# Designing a minibinder for FAD assembly factor SdhE

The target is FAD assembly factor SdhE from Gammaproteobacteria.

Target sequence: MREMREMREQREDDRQYDRVLWRSRRGMLELDLVLVDFARARYALLPCVEQAAYRGLLDQDDWTVWDWLQRRATPPAAYAAIVESIVAFVADGVHQRRE

Starting binder sequence: SEEEAKRRRSEFVREKMGKLMELAEEVKKEEEEKRRRLERLERNEKRMLKLIEEADLNDPFIRGLFLRIPEYIDREFEELEKKKNQ

Computed backbone of the complex, before any changes:
């Protein structure tokens, strides 16, 4: 019973992850340079609260999200930590390039 | 027989015209997809040039963003090559 519940929960997490990756491609260049790579590298490692915040971020208007990432506008408190995590991920990319 | 020959020619024409119409519909769909892709590429070129023009290279976020441009372009070429080979 417990093992079957854990397997079902894992499959649901995998489907959610795939949906998040798919939703991270926005059709806007600025976000498409960032969000898919962030989701692929970090989403599964985020605490559940920040995973939910990221999913909520994907529901927001693309230009609004971009203004937050550029720090031209302050995100609502619910998104502040996830926006900061994305900005840090992109800024650290200088050391992630290989080959 | 003359009737059998006429029937065979009619069947030949119907078969070949049917395949030709299927191909024409596929070409039409491919042209629409190429047009939409071109529009997206043009929009992205304008946005990329704007990012470059407005860049503050003292900002680590902007520098990190710029490092991702070559990989983004490579992914676009890979997607184009996949469709070309289909």
């Amino acid at each position: 019973m417990r093992e079957m519940r854990e397997m079902r929960e894992q499959r649901e997490d995998d489907r959610q992850y795939d949906r998040v990756l798919w939703r991270s491609r926005r059709g806007m260049l600025e976000l498409d340079l960032v969000l898919v790579d962030f989701a692929r590298a970090r989403y599964a490692l985020l605490p559940c609260v920040e995973q939910a915040a990221y999913r909520g971020l994907l529901d927001q208007d693309d230009w609004t999200v971009w203004d937050w990432l550029q720090r031209r506008a302050t995100p609502p408190a619910a998104y502040a930590a996830i926006v900061e995590s994305i900005v840090a991920f992109v800024a650290d990319g200088v050391h992630q390039r290989r080959e | 027989s003359e009737e059998e020959a006429k029937r065979r020619r009619s069947e030949f024409v119907r078969e070949k015209m049917g395949k030709l119409m299927e191909l024409a519909e596929e070409v039409k769909k491919e042209e629409e997809e190429k047009r939409r892709r071109l529009e997206r590429l043009e929009r992205n070129e304008k946005r990329m040039l704007k990012l470059i023009e407005e860049a503050d290279l003292n900002d680590p976020f902007i520098r990190g963003l710029f490092l991702r441009i070559p990989e983004y372009i490579d992914r676009e070429f890979e997607e184009l090559e996949k469709k070309k080979n289909q």

All structures and changes in binding described here are computed predictions, not measurements.

## Variant 1: K34R and E53K

Binder residues K34 and E53, in helix 2, make no steady target contact. Would these mutations hurt binding?

Result: Yes, they are predicted to hurt, so the starting design stays. Neither new residue engages the target. Binder R40 and E76 both approach target R25, one with like charge and one in a salt bridge, leaving no clear explanation.

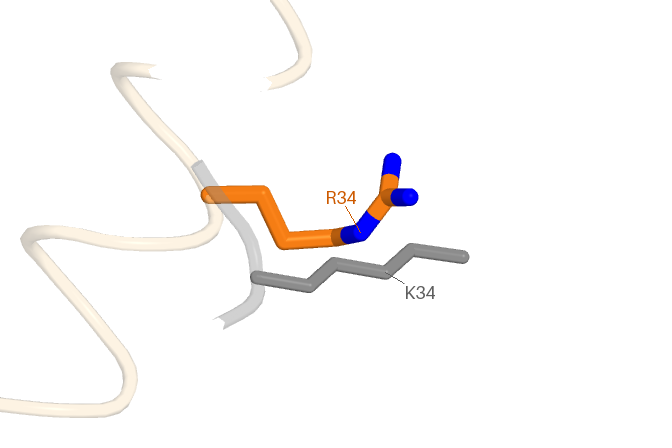
K34R, with no target residue close enough to draw; close-ups show old side chains in gray, new ones in orange and target residues in blue. The close-ups each come from a single predicted structure, whose polar contacts are dashed; the text goes by what most predictions agree on, which may be fewer bonds.

## Variant 2: N44F and R75H

Binder N44, in helix 2, rests against target L29, while R75, in helix 3, forms a salt bridge with target D37. What happens to binding with both replaced?

Result: It probably deteriorates sharply, and the pair is dropped. No reliable bound arrangement emerges. Phenylalanine may crowd L29, and mostly uncharged histidine is a poor partner for D37.

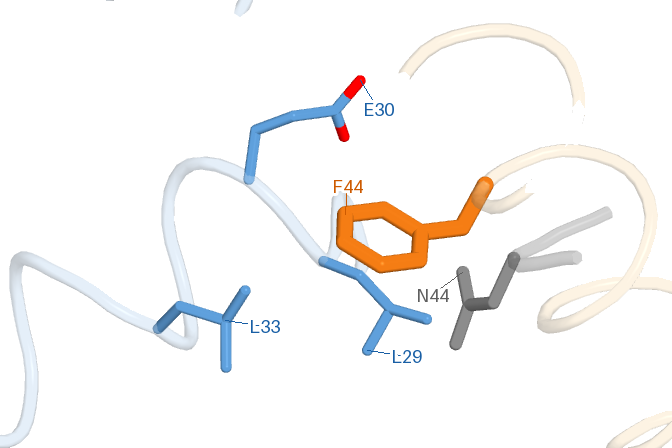
N44F with target L29, E30 and L33.

## Variant 3: I62D and R68K

In binder helix 3, I62 has no steady target contact, while R68 lies against target L33, D37 and F89, pairing its charge with D37. Does this variant bind less well than the best design so far?

Result: No, it is predicted to bind better, and both mutations carry forward. K68 keeps L33 and the salt bridge, while D62 stays off the interface. Binder P60 gains target A91, and binder L65 leaves L33. A small shift of the helix may help, but neither mutation can be credited alone.

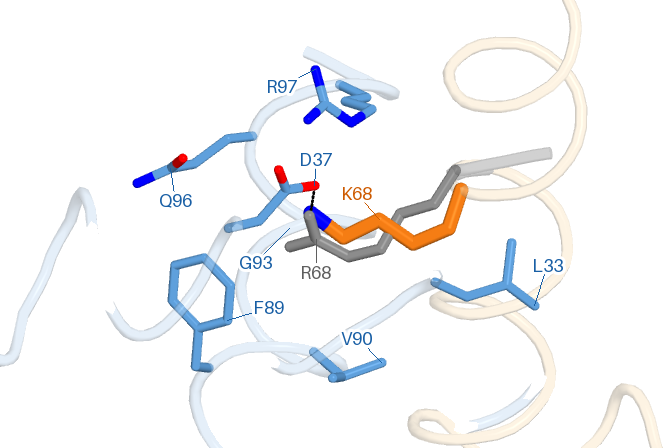
R68K with target L33, D37 and F89.

## Variant 4: N44R and G64A

Binder N44 contacts target L29, and G64, in helix 3, grazes target V90 and V94. After these mutations, does the binder hold on more or less avidly?

Result: Far less avidly, the prediction suggests, so neither is kept. The binder has no convincing placement. Both side chains grow, and either site may lack the room.

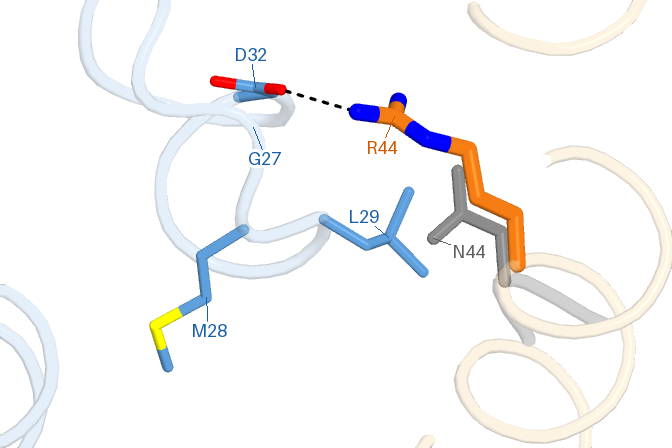
N44R with target G27, M28, L29 and D32.

## Variant 5: D59S and E71G

Binder D59, in a loop, brushes target R71. Binder E71, in helix 3, sits near the like-charged target D37. What do these mutations do to binding?

Result: They weaken predicted binding and are discarded. Neither new residue contacts the target steadily, though binder L65 regains L33. Losing an acid near R71, or loosening the helix with glycine, may outweigh any relief from repulsion.

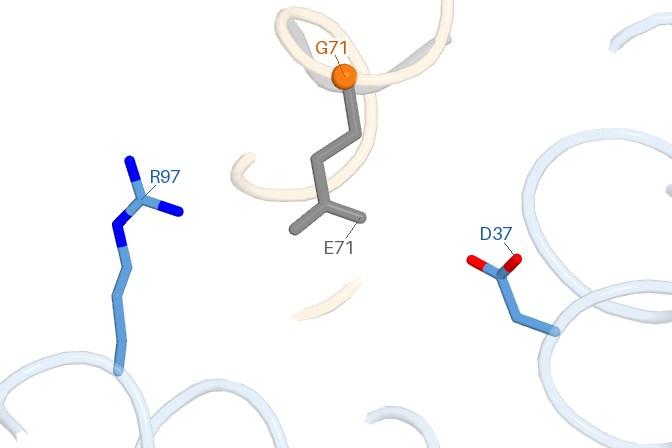
E71G with target D37 and R97.

## Variant 6: F12Y and K68R

Binder F12, in helix 1, has no steady target contact. K68 touches target L33 and pairs with D37. Would these mutations hurt binding?

Result: No, there is likely no real effect, and the best design so far stands. Y12 makes no steady contact either. R68 keeps both partners and adds target F89 and H95, while binder L67 loses target V94. Either positive side chain seems to serve at 68.

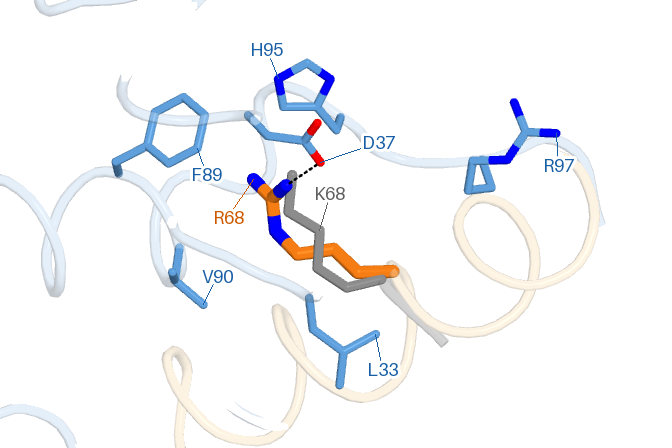
K68R with target L33, D37, F89 and H95.

## Variant 7: R47K and L67K

Binder R47, in helix 2, lies against target L29 and forms a salt bridge with target E30. L67, in helix 3, touches target V94. What happens to binding with lysine at both?

Result: It probably stays level, and the pair is not adopted. K47 preserves both interactions, while K67 only skims target G93. The V94 contact appears dispensable.

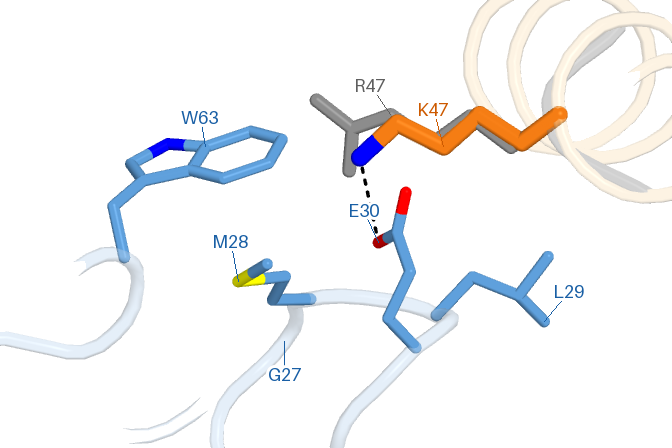
R47K with target L29, E30 and W63.

## Variant 8: R43Q and L51H

In binder helix 2, R43 grazes target G27 and L51 leans on target E30. Does this variant bind less well than the best design so far?

Result: Yes, less well by prediction, so it is set aside. Q43 loses contact, while H51 stays against E30 and adds a hydrogen bond. Target L33 loses binder K68 and gains L65. The new bond may not repay the cost of shielding a polar side chain from water.

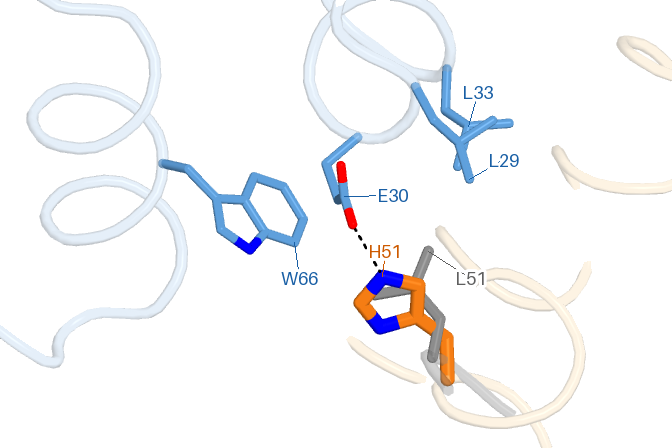
L51H with target L29, E30, L33 and W66.

## Variant 9: L65D and E71K

Binder L65, in helix 3, packs against target W66, and E71 lies near target D37. After these mutations, is binding more or less avid?

Result: Much less avid, the model suggests, and both are dropped. No dependable complex is predicted. Lysine should suit D37, so the likelier cause is an aspartate pressed against the nonpolar face of W66.

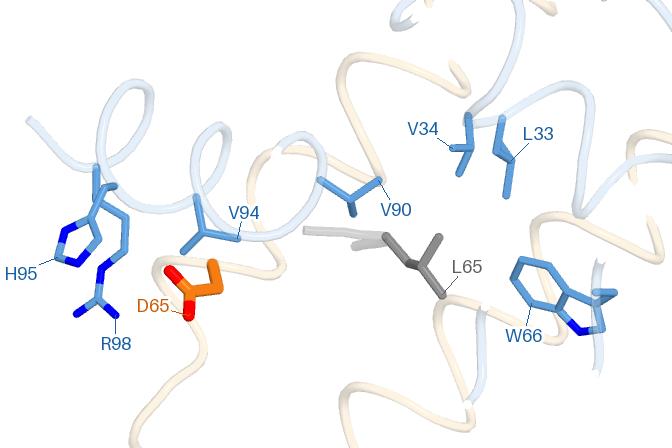
L65D laid onto the earlier design's pose, with target L33, V34 and W66.

## Variant 10: F61L and L65I

Binder F61, in helix 3, nestles among target W66, L69, V87 and V90, and L65 also touches W66. What do these mutations do to binding?

Result: They weaken computed binding and are not kept. I65 still meets W66, but L61 loses W66 and L69. Leucine is probably too small to fill this hydrophobic pocket.

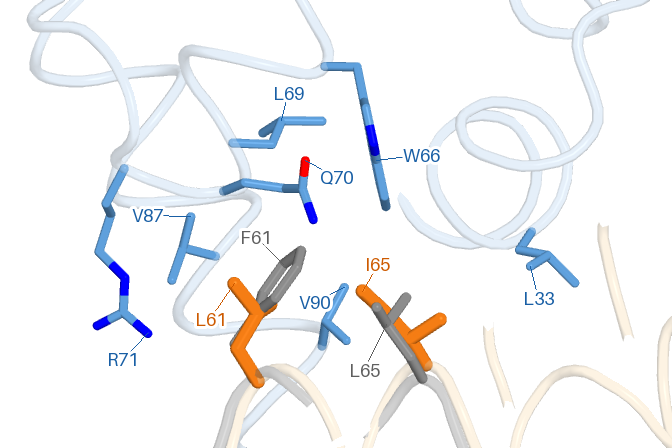
F61L and L65I with target W66, L69, V87 and V90.

## Variant 11: E30D and L67R

The binder's own E30, in a loop, has no steady target contact, and its L67 touches target V94. Would these mutations hurt binding?

Result: No, they should help greatly, and both carry forward. D30 stays off the interface, while R67 hydrogen-bonds to the backbone of target V90. Arginine's long reach plausibly supplies an anchor that lysine did not make in variant 7, though a contribution from E30D cannot be excluded.

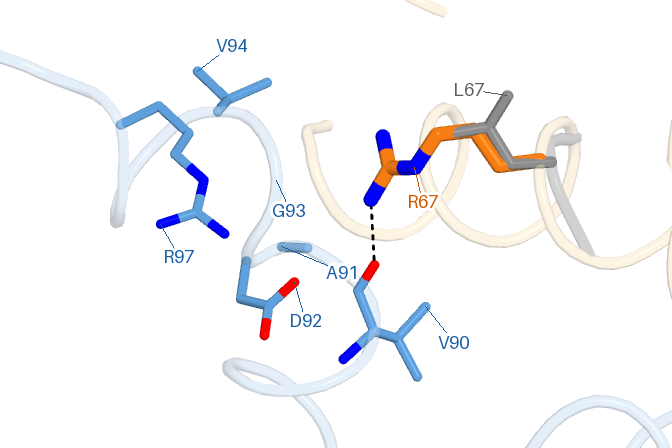
L67R with target V90, G93 and V94.

## Variant 12: N44G and Y72F

Binder N44 contacts target L29, and Y72, in helix 3, covers target L29 and L33. What happens to binding with these mutations?

Result: It probably deteriorates, so the variant 11 design stays. G44 hardly reaches L29. F72 keeps both leucines and adds target D32, and binder E76 pairs with target R25. Glycine may cost packing and helix stability, although the missing tyrosine hydroxyl could also matter.

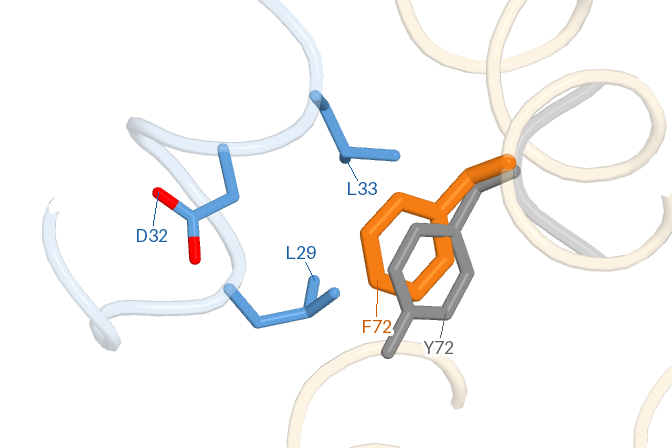
Y72F with target L29, D32 and L33.

## Variant 13: D59I and K68D

Binder D59 now forms a salt bridge with target R71, and K68 touches target L33 while pairing with D37. Does this variant bind less well than the best design so far?

Result: Yes, far less well by prediction, and it is discarded. Its position on the target becomes uncertain. Neither replacement can form the original salt bridge, and D68 would probably repel D37.

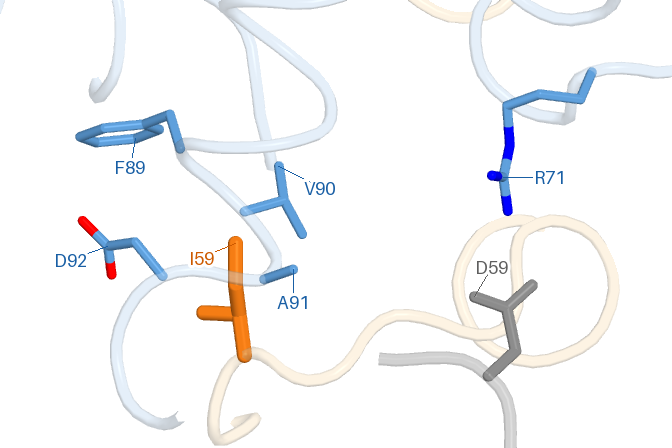
D59I laid onto the earlier design's pose, with target R71, V90 and A91.

## Variant 14: R47L and R75K

Binder R47 touches target L29 and pairs with target E30, while R75 pairs with target D37. After these mutations, is binding more or less avid?

Result: Less avid, the prediction suggests, so neither is kept. L47 retains L29 but loses the salt bridge. K75 still pairs with D37 but approaches the positive target R40. Either the lost attraction or the new repulsion could be responsible.

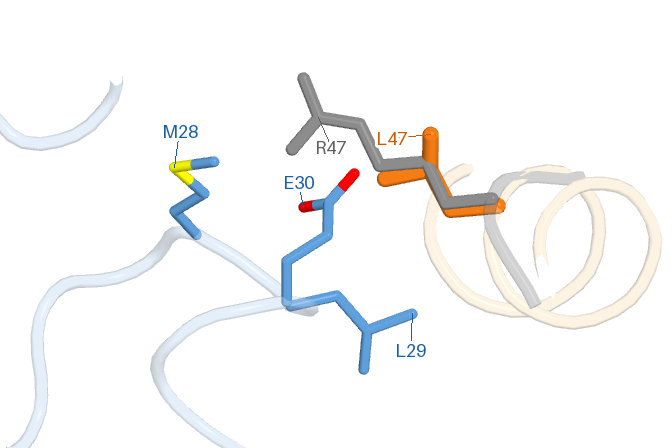
R47L with target M28, L29 and E30.

## Variant 15: F61D and K68R

Binder F61 fills the pocket of target W66, L69, V87 and V90, while K68 meets target L33 and D37. What do these mutations do to binding?

Result: They severely weaken predicted binding and are dropped. The model cannot place the binder reliably. Since R68 was tolerated earlier, the likely cause is trading an aromatic ring for a charge in a nonpolar pocket.

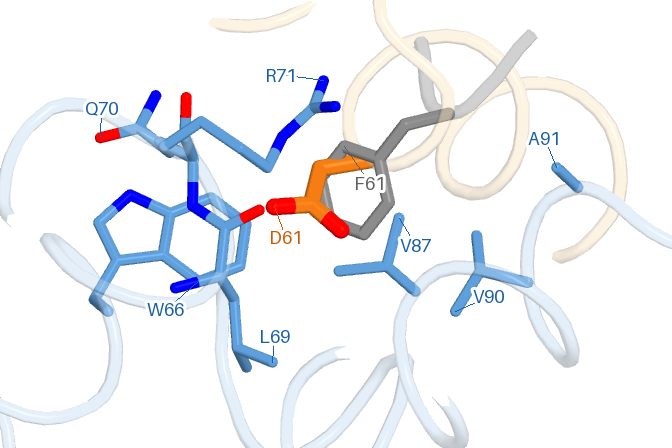
F61D laid onto the earlier design's pose, with target W66, L69, V87 and V90.

## Variant 16: P60I and Y72R

Binder P60, at the start of helix 3, touches target A91, and Y72 covers target L29 and L33. Would these mutations hurt binding?

Result: Yes, they are predicted to hurt badly, and both are discarded. No trustworthy bound structure results. Arginine probably covers the leucines poorly, and removing proline may disturb the start of the helix.

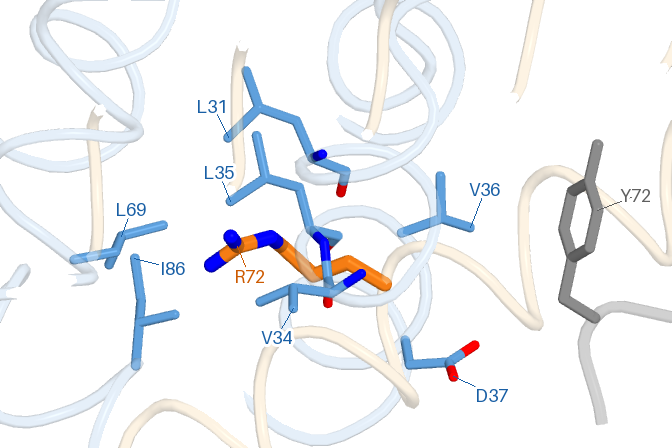
Y72R laid onto the earlier design's pose, with target V34, L35 and D37.

## Variant 17: L65F and Y72R

Binder L65 rests on target W66, and Y72 on target L29 and L33. What happens to binding with these mutations?

Result: It probably deteriorates sharply, so neither is kept. F65 spreads across target E30, L33, V34 and W66, but R72 loses L29. Binder R67 loses its hydrogen bond, and I69 leaves L33. Y72R is suspect in both variants carrying it, though bulky F65 may also displace the helix.

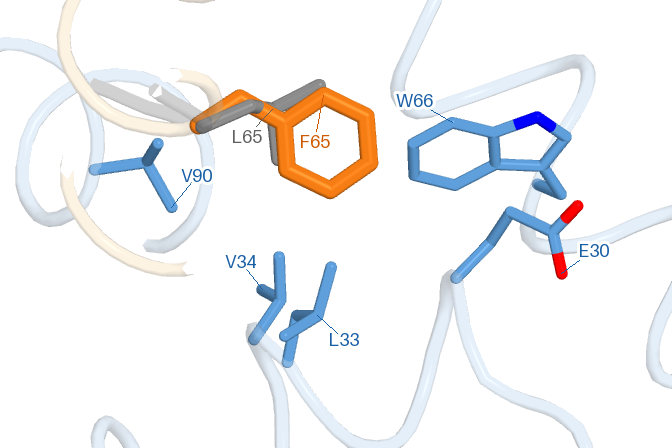
L65F with target E30, L33, V34 and W66.

## What the predictions favor

The best design is variant 11, carrying E30D, I62D, L67R and R68K. It has a confidently modelled interface and is predicted to bind far better than the starting design.

Final binder sequence: SEEEAKRRRSEFVREKMGKLMELAEEVKKDEEEKRRRLERLERNEKRMLKLIEEADLNDPFDRGLFRKIPEYIDREFEELEKKKNQ

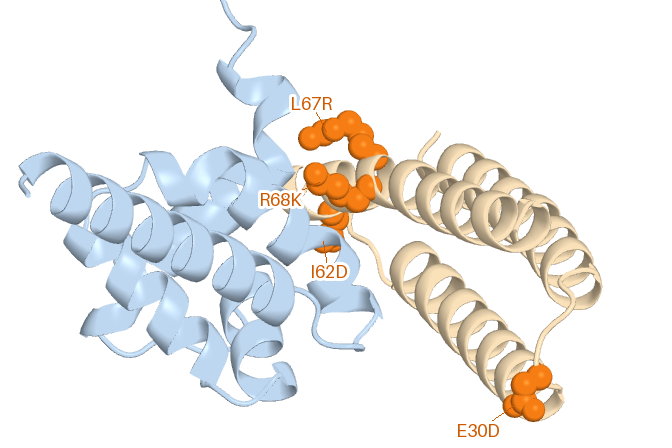
The final complex, with the target pale blue, the binder pale orange and side chains that differ from the start as orange spheres.

Because mutations came in pairs, individual preferences remain inferences. The predictions favor a hydrophobic center: binder F61 in the pocket of target W66, L69, V87 and V90, L65 against W66, and Y72 over L29 and L33. Binder N44, M48 and I69 complete the cover of those leucines, while L51 meets target E30.

Around this center, they favor complementary charges: positive side chains at binder 47 for target E30, lysine or arginine at 68 and arginine at 75 for target D37, and aspartate at 59 for target R71. Arginine at 67 suits the backbone of target V90.

They disfavor charges at binder 61, 65 and 72, a smaller residue at 61, bulky residues or glycine at 44, and the loss of salt bridges. Extra contacts alone do not guarantee better predicted binding.